# Designing a minibinder for a Marinococcus universal stress protein

The target is a nucleotide-binding universal stress protein of the UspA family, from Marinococcus: MELYKNILIGVHPTAGVPEHVVQKGCDLAELHGANLYLASMVEEKGYGPFARYEEDVLKKAEQEATETLHTVKQKAESHGHGKLDAQLIVEHGAPTQTLLQKVVPDYQIDLVLLPQTSKNKMDRTLMGSFSEAVVRSASCDILIVDSKE

The starting design is a minibinder of 94 residues: EKEITIKIDGFKVSEAKAFDSNGKEIKITEAKQDGNILTLKADTSSEVSAIEIEPKKDSISLEEFIRNRIEVPGFEPLKIISPNGKPKILFLKR

In silico complex, binder last:
Amino acid sequence: MELYKNILIGVHPTAGVPEHVVQKGCDLAELHGANLYLASMVEEKGYGPFARYEEDVLKKAEQEATETLHTVKQKAESHGHGKLDAQLIVEHGAPTQTLLQKVVPDYQIDLVLLPQTSKNKMDRTLMGSFSEAVVRSASCDILIVDSKE
Amino acid sequence: EKEITIKIDGFKVSEAKAFDSNGKEIKITEAKQDGNILTLKADTSSEVSAIEIEPKKDSISLEEFIRNRIEVPGFEPLKIISPNGKPKILFLKR
């Protein structure tokens, strides 16, 4: 089956992504023979009067996001998906804009996986503000992965 | 001719497509929804490897669509939101 060719999983730079979302993305990439990407968007924020520390803070944030992505990739490999060479993407900027206007077109992403971010039953069918913005503006298909199957 | 029956709860279907193992679209000759049952007839000798269903506009909200649980034996359902917030379900043969 070759309906999707480039699949991206959105990964929070410090909190990561639920393991079942990674498993879903790996399964789909294997099924479609697709490339798999793990991407984190690191926000750039100034420090106001402490601007001289901005470079070090950005560097640390990028290192944390990179470490998080490596952890997610290692977990994907431990679930029998070691043949999938998931590519890691770290970008900086406003998360929704950077994803949709840079990452998606640059890597020709045709499917983005995002976790459902609900903490109770009433909120389990609601998307967070990031996921809602992505759904409203994306030029590709979006899969919202249900919490715990 | 092949016939596929799908249990649909909570929305009406406006479009349905089927695909073979190569991703080539299979001609649907008949699509009828009677309550919770959608029946598709396809003019093919090929195996159906994917089914795509689009809800009729305004028959289900986006929140209800995300909560909706729909299954076809032997297929994995993917609840997808296409560009411009258009919901669809893609069933992929396992």
């Amino acid at each position: 089956m070759e309906l999707y060719k480039n699949i991206l999983i959105g990964v929070h730079p410090t909190a990561g992504v639920p393991e079942h979302v990674v498993q879903k993305g790996c399964d789909l990439a294997e099924l479609h023979g697709a490339n798999l990407y793990l991407a984190s968007m690191v926000e750039e924020k100034g420090y106001g009067p402490f601007a001289r520390y901005e470079e070090d803070v950005l560097k640390k944030a990028e290192q944390e996001a990179t470490e998080t992505l490596h952890t997610v990739k290692q977990k994907a490999e431990s679930h029998g998906h070691g043949k999938l060479d998931a590519q890691l993407i770290v970008e900086h900027g406003a998360p929704t804009q950077t994803l949709l206007q840079k990452v998606v077109p640059d890597y020709q992403i045709d499917l983005v996986l995002l976790p459902q971010t609900s903490k109770n039953k009433m909120d389990r069918t609601l998307m967070g503000s990031f996921s809602e913005a992505v759904v409203r503006s994306a030029s590709c298909d979006i899969l919202i992965v249900d919490s715990k199957e | 001719e092949k016939e596929i029956t799908i249990k649909i709860d909570g929305f009406k279907v406006s479009e349905a497509k089927a695909f073979d193992s190569n991703g080539k679209e299979i001609k649907i000759t008949e699509a009828k929804q009677d309550g919770n049952i959608l029946t598709l007839k396809a003019d093919t000798s090929s195996e159906v490897s994917a089914i795509e269903i689009e809800p009729k506009k305004d028959s289900i909200s986006l929140e209800e669509f995300i909560r909706n649980r729909i299954e076809v034996p032997g297929f994995e359902p993917l609840k997808i939101i296409s560009p411009n917030g258009k919901p669809k379900i893609l069933f992929l043969k396992r």

On the target, the site takes in a strand from D141 to I144, the helix residues K24, L28, L31 and V135, and loops at the N-terminus, around T125 and just before the strand. The binder faces it mainly with strands 6 and 7 and helix 1. All structures and changes in binding here are predicted, not measured.

## The target's N-terminus and strand edge

Problem: What happens if L90Q puts a polar side chain on the binder's strand 7?

Solution: The swap is predicted to be advantageous, and this variant becomes the running best. L90 rests against the target's L3 and Y4, whereas glutamine only grazes M1 and Y4. Elsewhere, the binder's L78 and L92 lose their packing with the target's L28 and L31, but F19 meets the target's M1 and G23 forms a backbone hydrogen bond with it. The benefit may come from this new hold on the N-terminus more than from glutamine's own contacts.

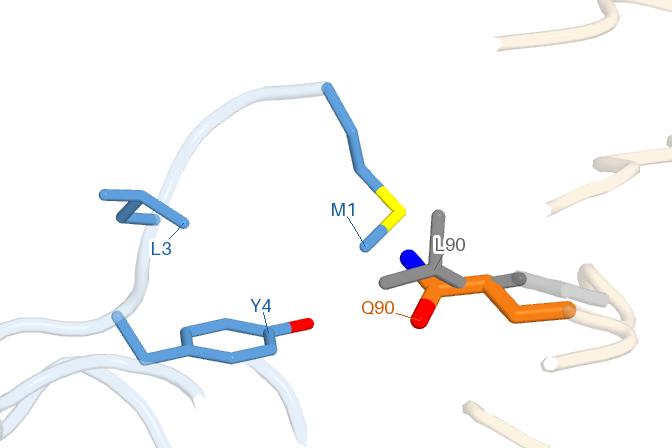
L90Q near the target's M1, L3 and Y4, with the old side chain in gray, the new one in orange and target residues in blue. The close-ups each come from a single predicted structure, whose polar contacts are dashed; the description keeps to bonds found in a majority of the models.

Problem: How does P83R, on the binder's strand 6, compare with the running best?

Solution: It comes out far behind in the prediction. Proline sits against the target's S139 and C140, while arginine keeps only S139. A compact ring probably fits this loop better than a long, charged chain, and it also restrains the binder's backbone.

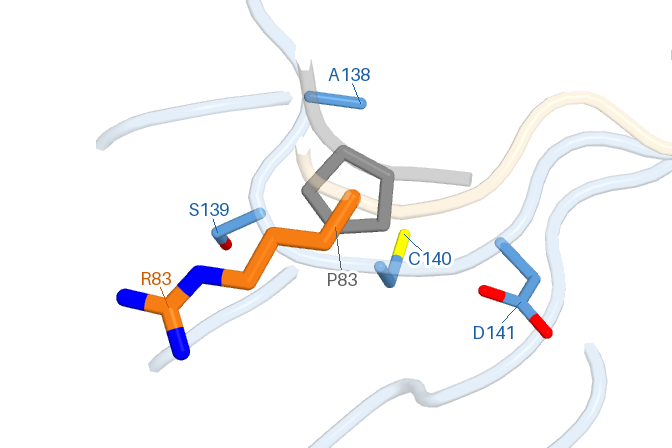
P83R beside the target's A138, S139, C140 and D141.

Problem: What does I81H do on the same strand?

Solution: Predicted affinity decreases. Both residues touch the target's V135 and make a backbone hydrogen bond with I142, so the contacts alone do not explain the drop. A flat, polar ring may be a poorer partner for valine than isoleucine is.

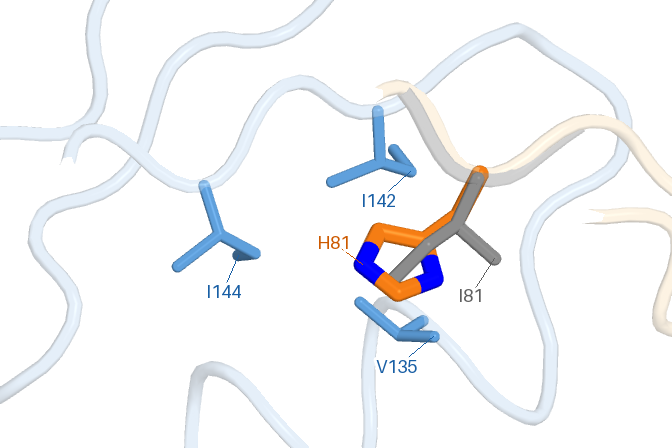
I81H with the target's V135, I142 and I144.

## The binder's helix 1 and strand 6

Problem: What follows from R67N, which shortens a side chain on the binder's helix 1?

Solution: Predicted affinity increases, and N67 joins Q90 in the running best. Arginine leans on the target's T125. Asparagine keeps that contact, adds R124 and hydrogen-bonds to the backbone of T125. A short amide suits an exposed backbone, and removing a positive charge near R124 may also help. The gain comes despite the loss of a salt bridge from the binder's K79 to the target's D146.

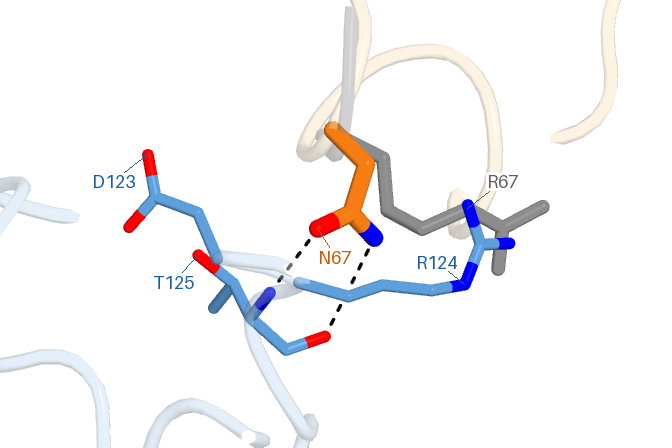
R67N beside the target's D123, R124 and T125.

Problem: Can an isomer stand in for isoleucine on strand 6, as in I81L?

Solution: The variant comes out behind in the prediction. Leucine keeps both the contact with the target's V135 and the backbone bond to I142, so the cause must be subtler. Isoleucine branches at its beta carbon, which favors a strand conformation, and neither leucine nor histidine shares that shape.

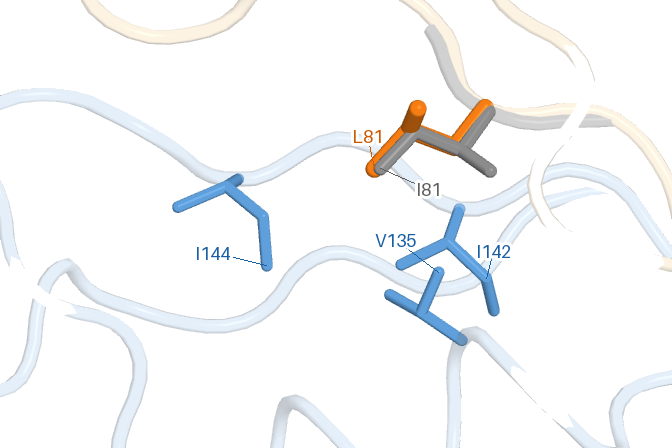
I81L with the target's V135, I142 and I144.

Problem: What about an acid at that position, with I81D?

Solution: This swap is predicted to be severely damaging. The binder can no longer be placed reliably on the target, so no new contacts can be described. Aspartate lacks isoleucine's branching and would bring a charge up against the target's nonpolar V135, which probably makes it the costliest of these replacements.

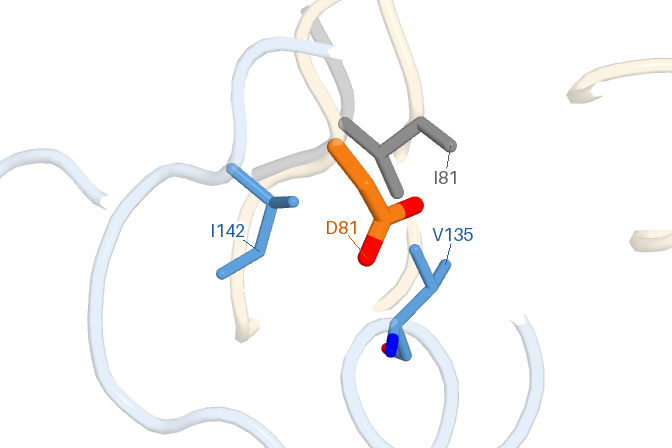
I81D with the target's V135 and I142.

Problem: How does the binder respond when E76G removes a side chain from strand 6?

Solution: Predicted affinity is much lower. The salt bridge to the target's K24 disappears, and glycine makes no lasting contact. The binder's I66 and N67 also let go of the target's T125. New contacts, from the binder's L62 to the target's V135 and from K79 to the backbone of I144, do not compensate. Both the lost charge pair and a more flexible strand could contribute.

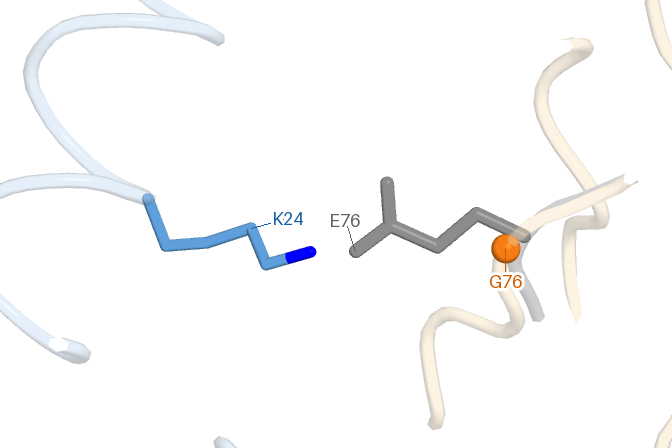
E76G and the target's K24.

## The binder's loops

Problem: What is the effect of G23L, which adds a side chain to a binder loop?

Solution: It comes out ahead in the prediction, so L23 is carried forward with N67 and Q90. The backbone hydrogen bond to the target's M1 remains, and leucine now nestles against that methionine too, although the binder's L92 loses its packing there. Adding nonpolar contact while preserving the bond is the likely advantage.

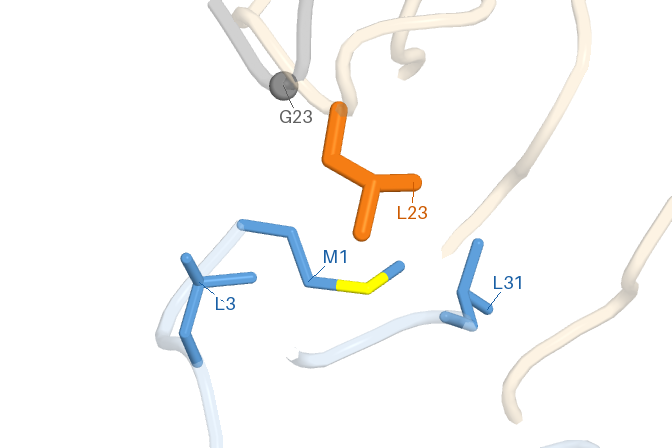
G23L with the target's M1, L3 and L31.

Problem: Does reversing a charge with R69E, in the loop after helix 1, matter?

Solution: The swap is predicted to be tolerated, with no real change, and the running best keeps R69. Arginine only brushes the target's D123, and glutamate has no consistent partner. Opposite charges in such loose contact apparently contribute little.

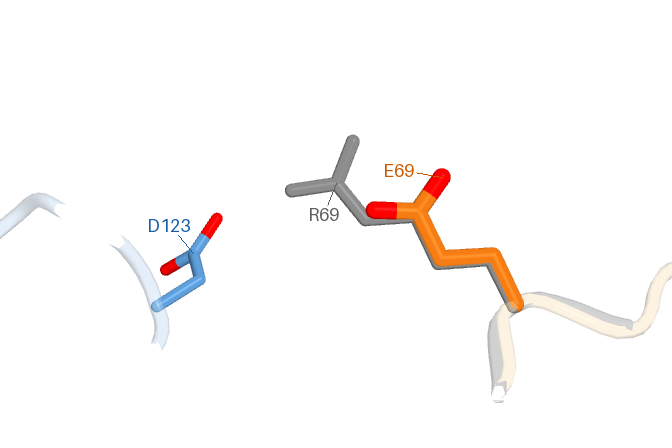
R69E near the target's D123.

Problem: And what of N68S, next door in the same loop?

Solution: Predicted affinity is about the same, and N68 stays. Neither asparagine nor serine holds a contact with the target, so exchanging these small polar residues presumably leaves the interface undisturbed.

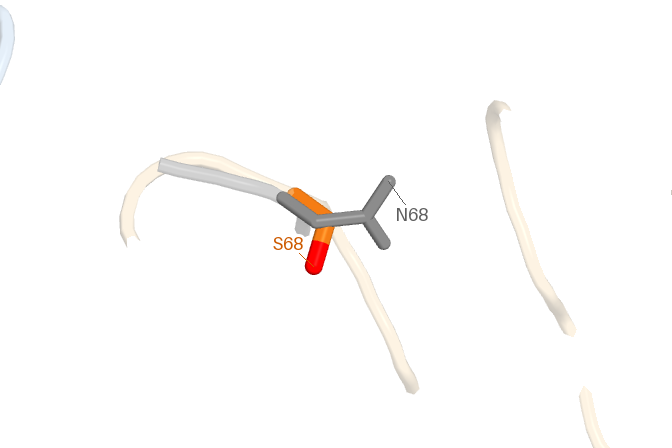
N68S, with no target residue close enough to be drawn.

Problem: What comes of trimming another binder loop with I8V?

Solution: The variant comes out level in the prediction and is not kept. Neither side chain engages the target, and the binder seems able to absorb the loss of a methyl group here.

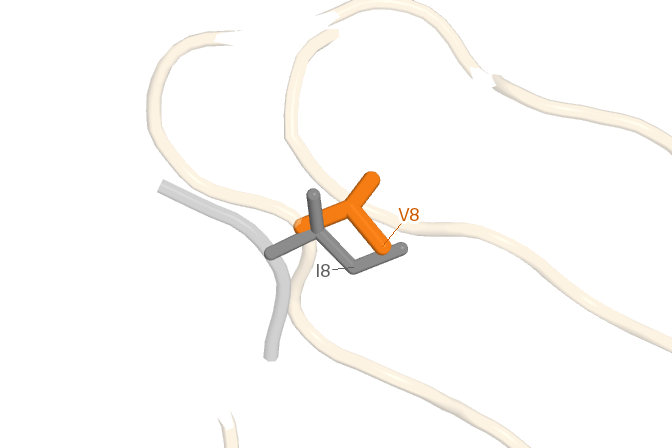
I8V, with no target residue near enough to show.

## The target's nonpolar surface and the loop before its strand

Problem: How does L92K, on the binder's strand 7, fare?

Solution: Predicted affinity decreases sharply. Leucine makes only glancing contact with the target's M1, L28 and L31, and lysine actually lies against L31, so the contacts do not readily explain so large a loss. One possibility is the cost of bringing a charge into these nonpolar surroundings.

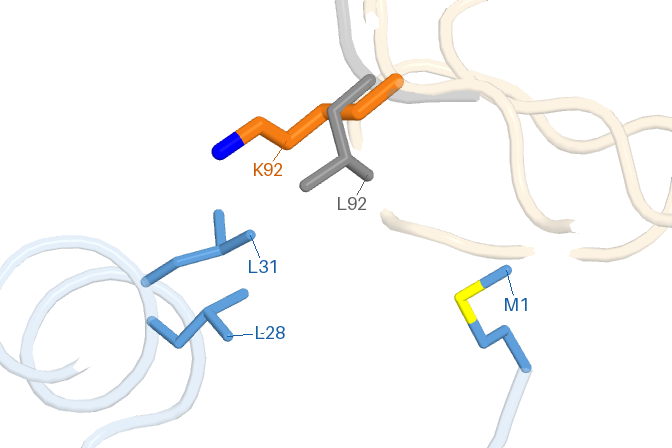
L92K with the target's M1, L28 and L31.

Problem: What does an aromatic ring do on strand 6, with I80F?

Solution: It is predicted to be tolerated, without a clear gain, and the running best retains I80. Isoleucine lies against the target's D141, while phenylalanine reaches Y4, L111 and L143. However, the binder's L78 loses L143, and its E76 comes close to the like-charged E149 of the target. These gains and losses may cancel.

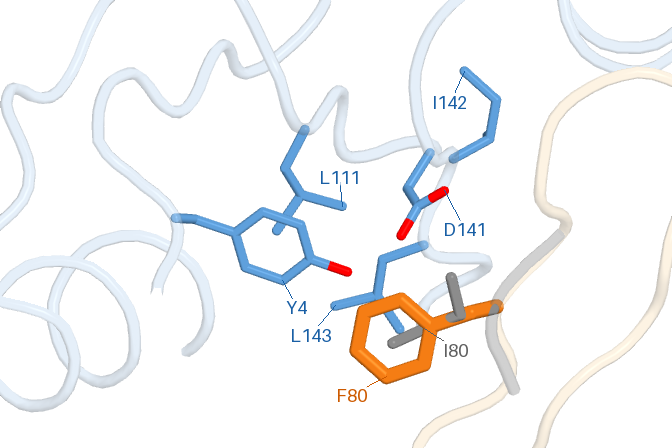
I80F among the target's Y4, L111, D141, I142 and L143.

Problem: What happens when L23V puts a smaller side chain in the binder's loop?

Solution: Predicted affinity is lower. Valine touches the target's M1 and L3, and the binder's A50 and L92 also meet M1, but the backbone hydrogen bond from position 23 is gone. Glycine and leucine both make that bond, which suggests that nonpolar bulk helps here provided the loop can keep it.

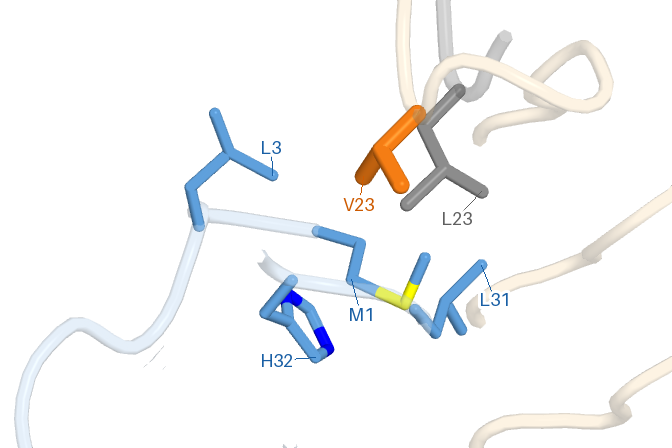
L23V with the target's M1, L3, L31 and H32.

Problem: How does the acidic swap I80D play out on strand 6?

Solution: The variant falls far behind in the prediction, and no dependable bound arrangement emerges. Aspartate would replace a residue that touches the target's D141, so repulsion is a plausible cause. It would also lie near the largely nonpolar patch that phenylalanine reaches without penalty.

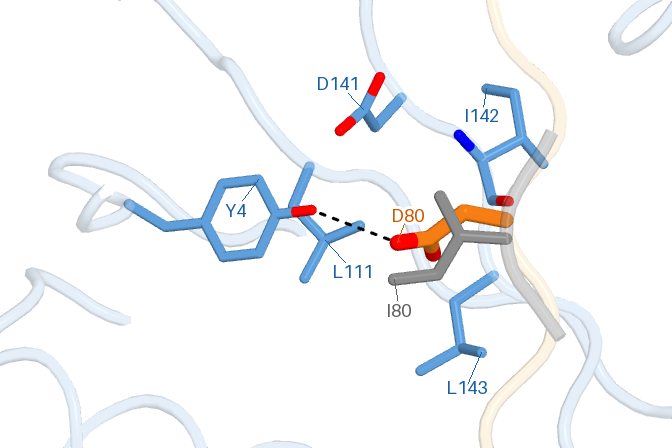
I80D among the target's Y4, L111, D141, I142 and L143.

Problem: What does a small polar residue do in place of the strand 6 proline, as in P83S?

Solution: The swap is predicted to be damaging, though less so than arginine. Serine keeps the target's S139 and C140 and adds a hydrogen bond to D141 involving the backbone, while the binder's L62 gains V135. Yet the binder's S82 loses its own bond to D141. Since both replacements cost predicted affinity, proline's shape and rigidity probably matter.

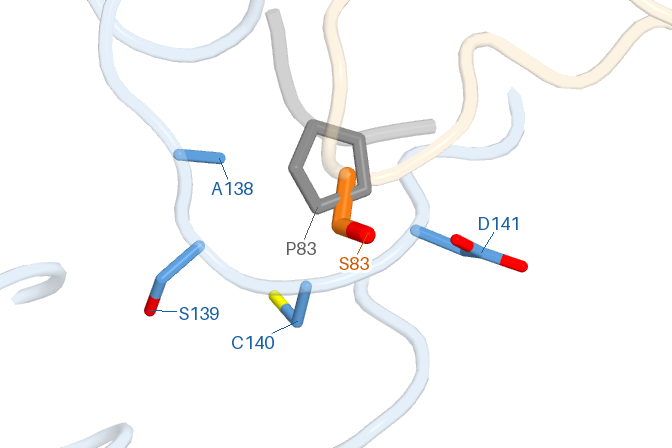
P83S beside the target's A138, S139, C140 and D141.

## What this target wants from a binder

The best design overall carries G23L, R67N and L90Q: EKEITIKIDGFKVSEAKAFDSNLKEIKITEAKQDGNILTLKADTSSEVSAIEIEPKKDSISLEEFINNRIEVPGFEPLKIISPNGKPKIQFLKR

Its predicted affinity is much higher than that of the starting design, and its interface is modelled with confidence.

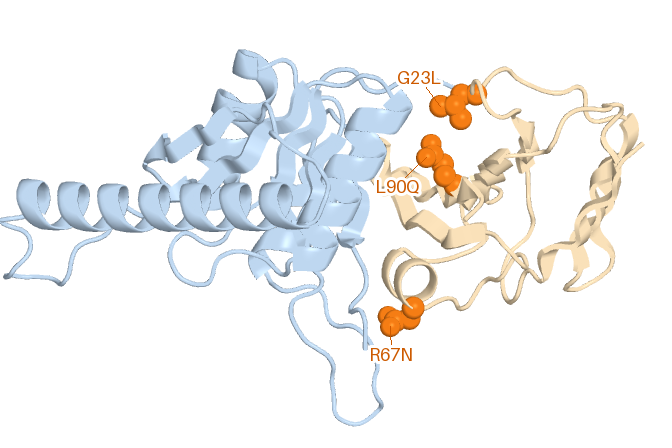
The whole final complex, with the target in pale blue, the binder in pale orange and the side chains that differ from the start as orange spheres.

The predictions favor a binder anchored along the target's strand edge. That means isoleucine at binder position 81, against the target's V135 and backbone-bonded to I142, and proline at 83, against S139 and C140. Position 80 accepts either isoleucine or phenylalanine. The binder's S82 and K88 engage the target's D141 and its L78 covers K24 and L143, though none of those binder positions is varied here.

Around this anchor, the predictions favor glutamate at binder position 76 to pair with the target's K24, and asparagine at 67 to bond to the backbone of T125. Nearby, the binder's E63 pairs with the target's R124 and its I66 meets M127. At the target's M1, the preferred arrangement has the binder's F19 alongside and leucine at 23, supplying both nonpolar contact and a backbone bond, with glutamine at 90 and leucine at 92.

The predictions argue most strongly against charges at binder positions 80, 81, 83 and 92, at least those tried, and against glycine at 76. Even modest swaps such as I81L, L23V and P83S lower predicted affinity, while those tried at loop positions 8, 68 and 69 make little difference.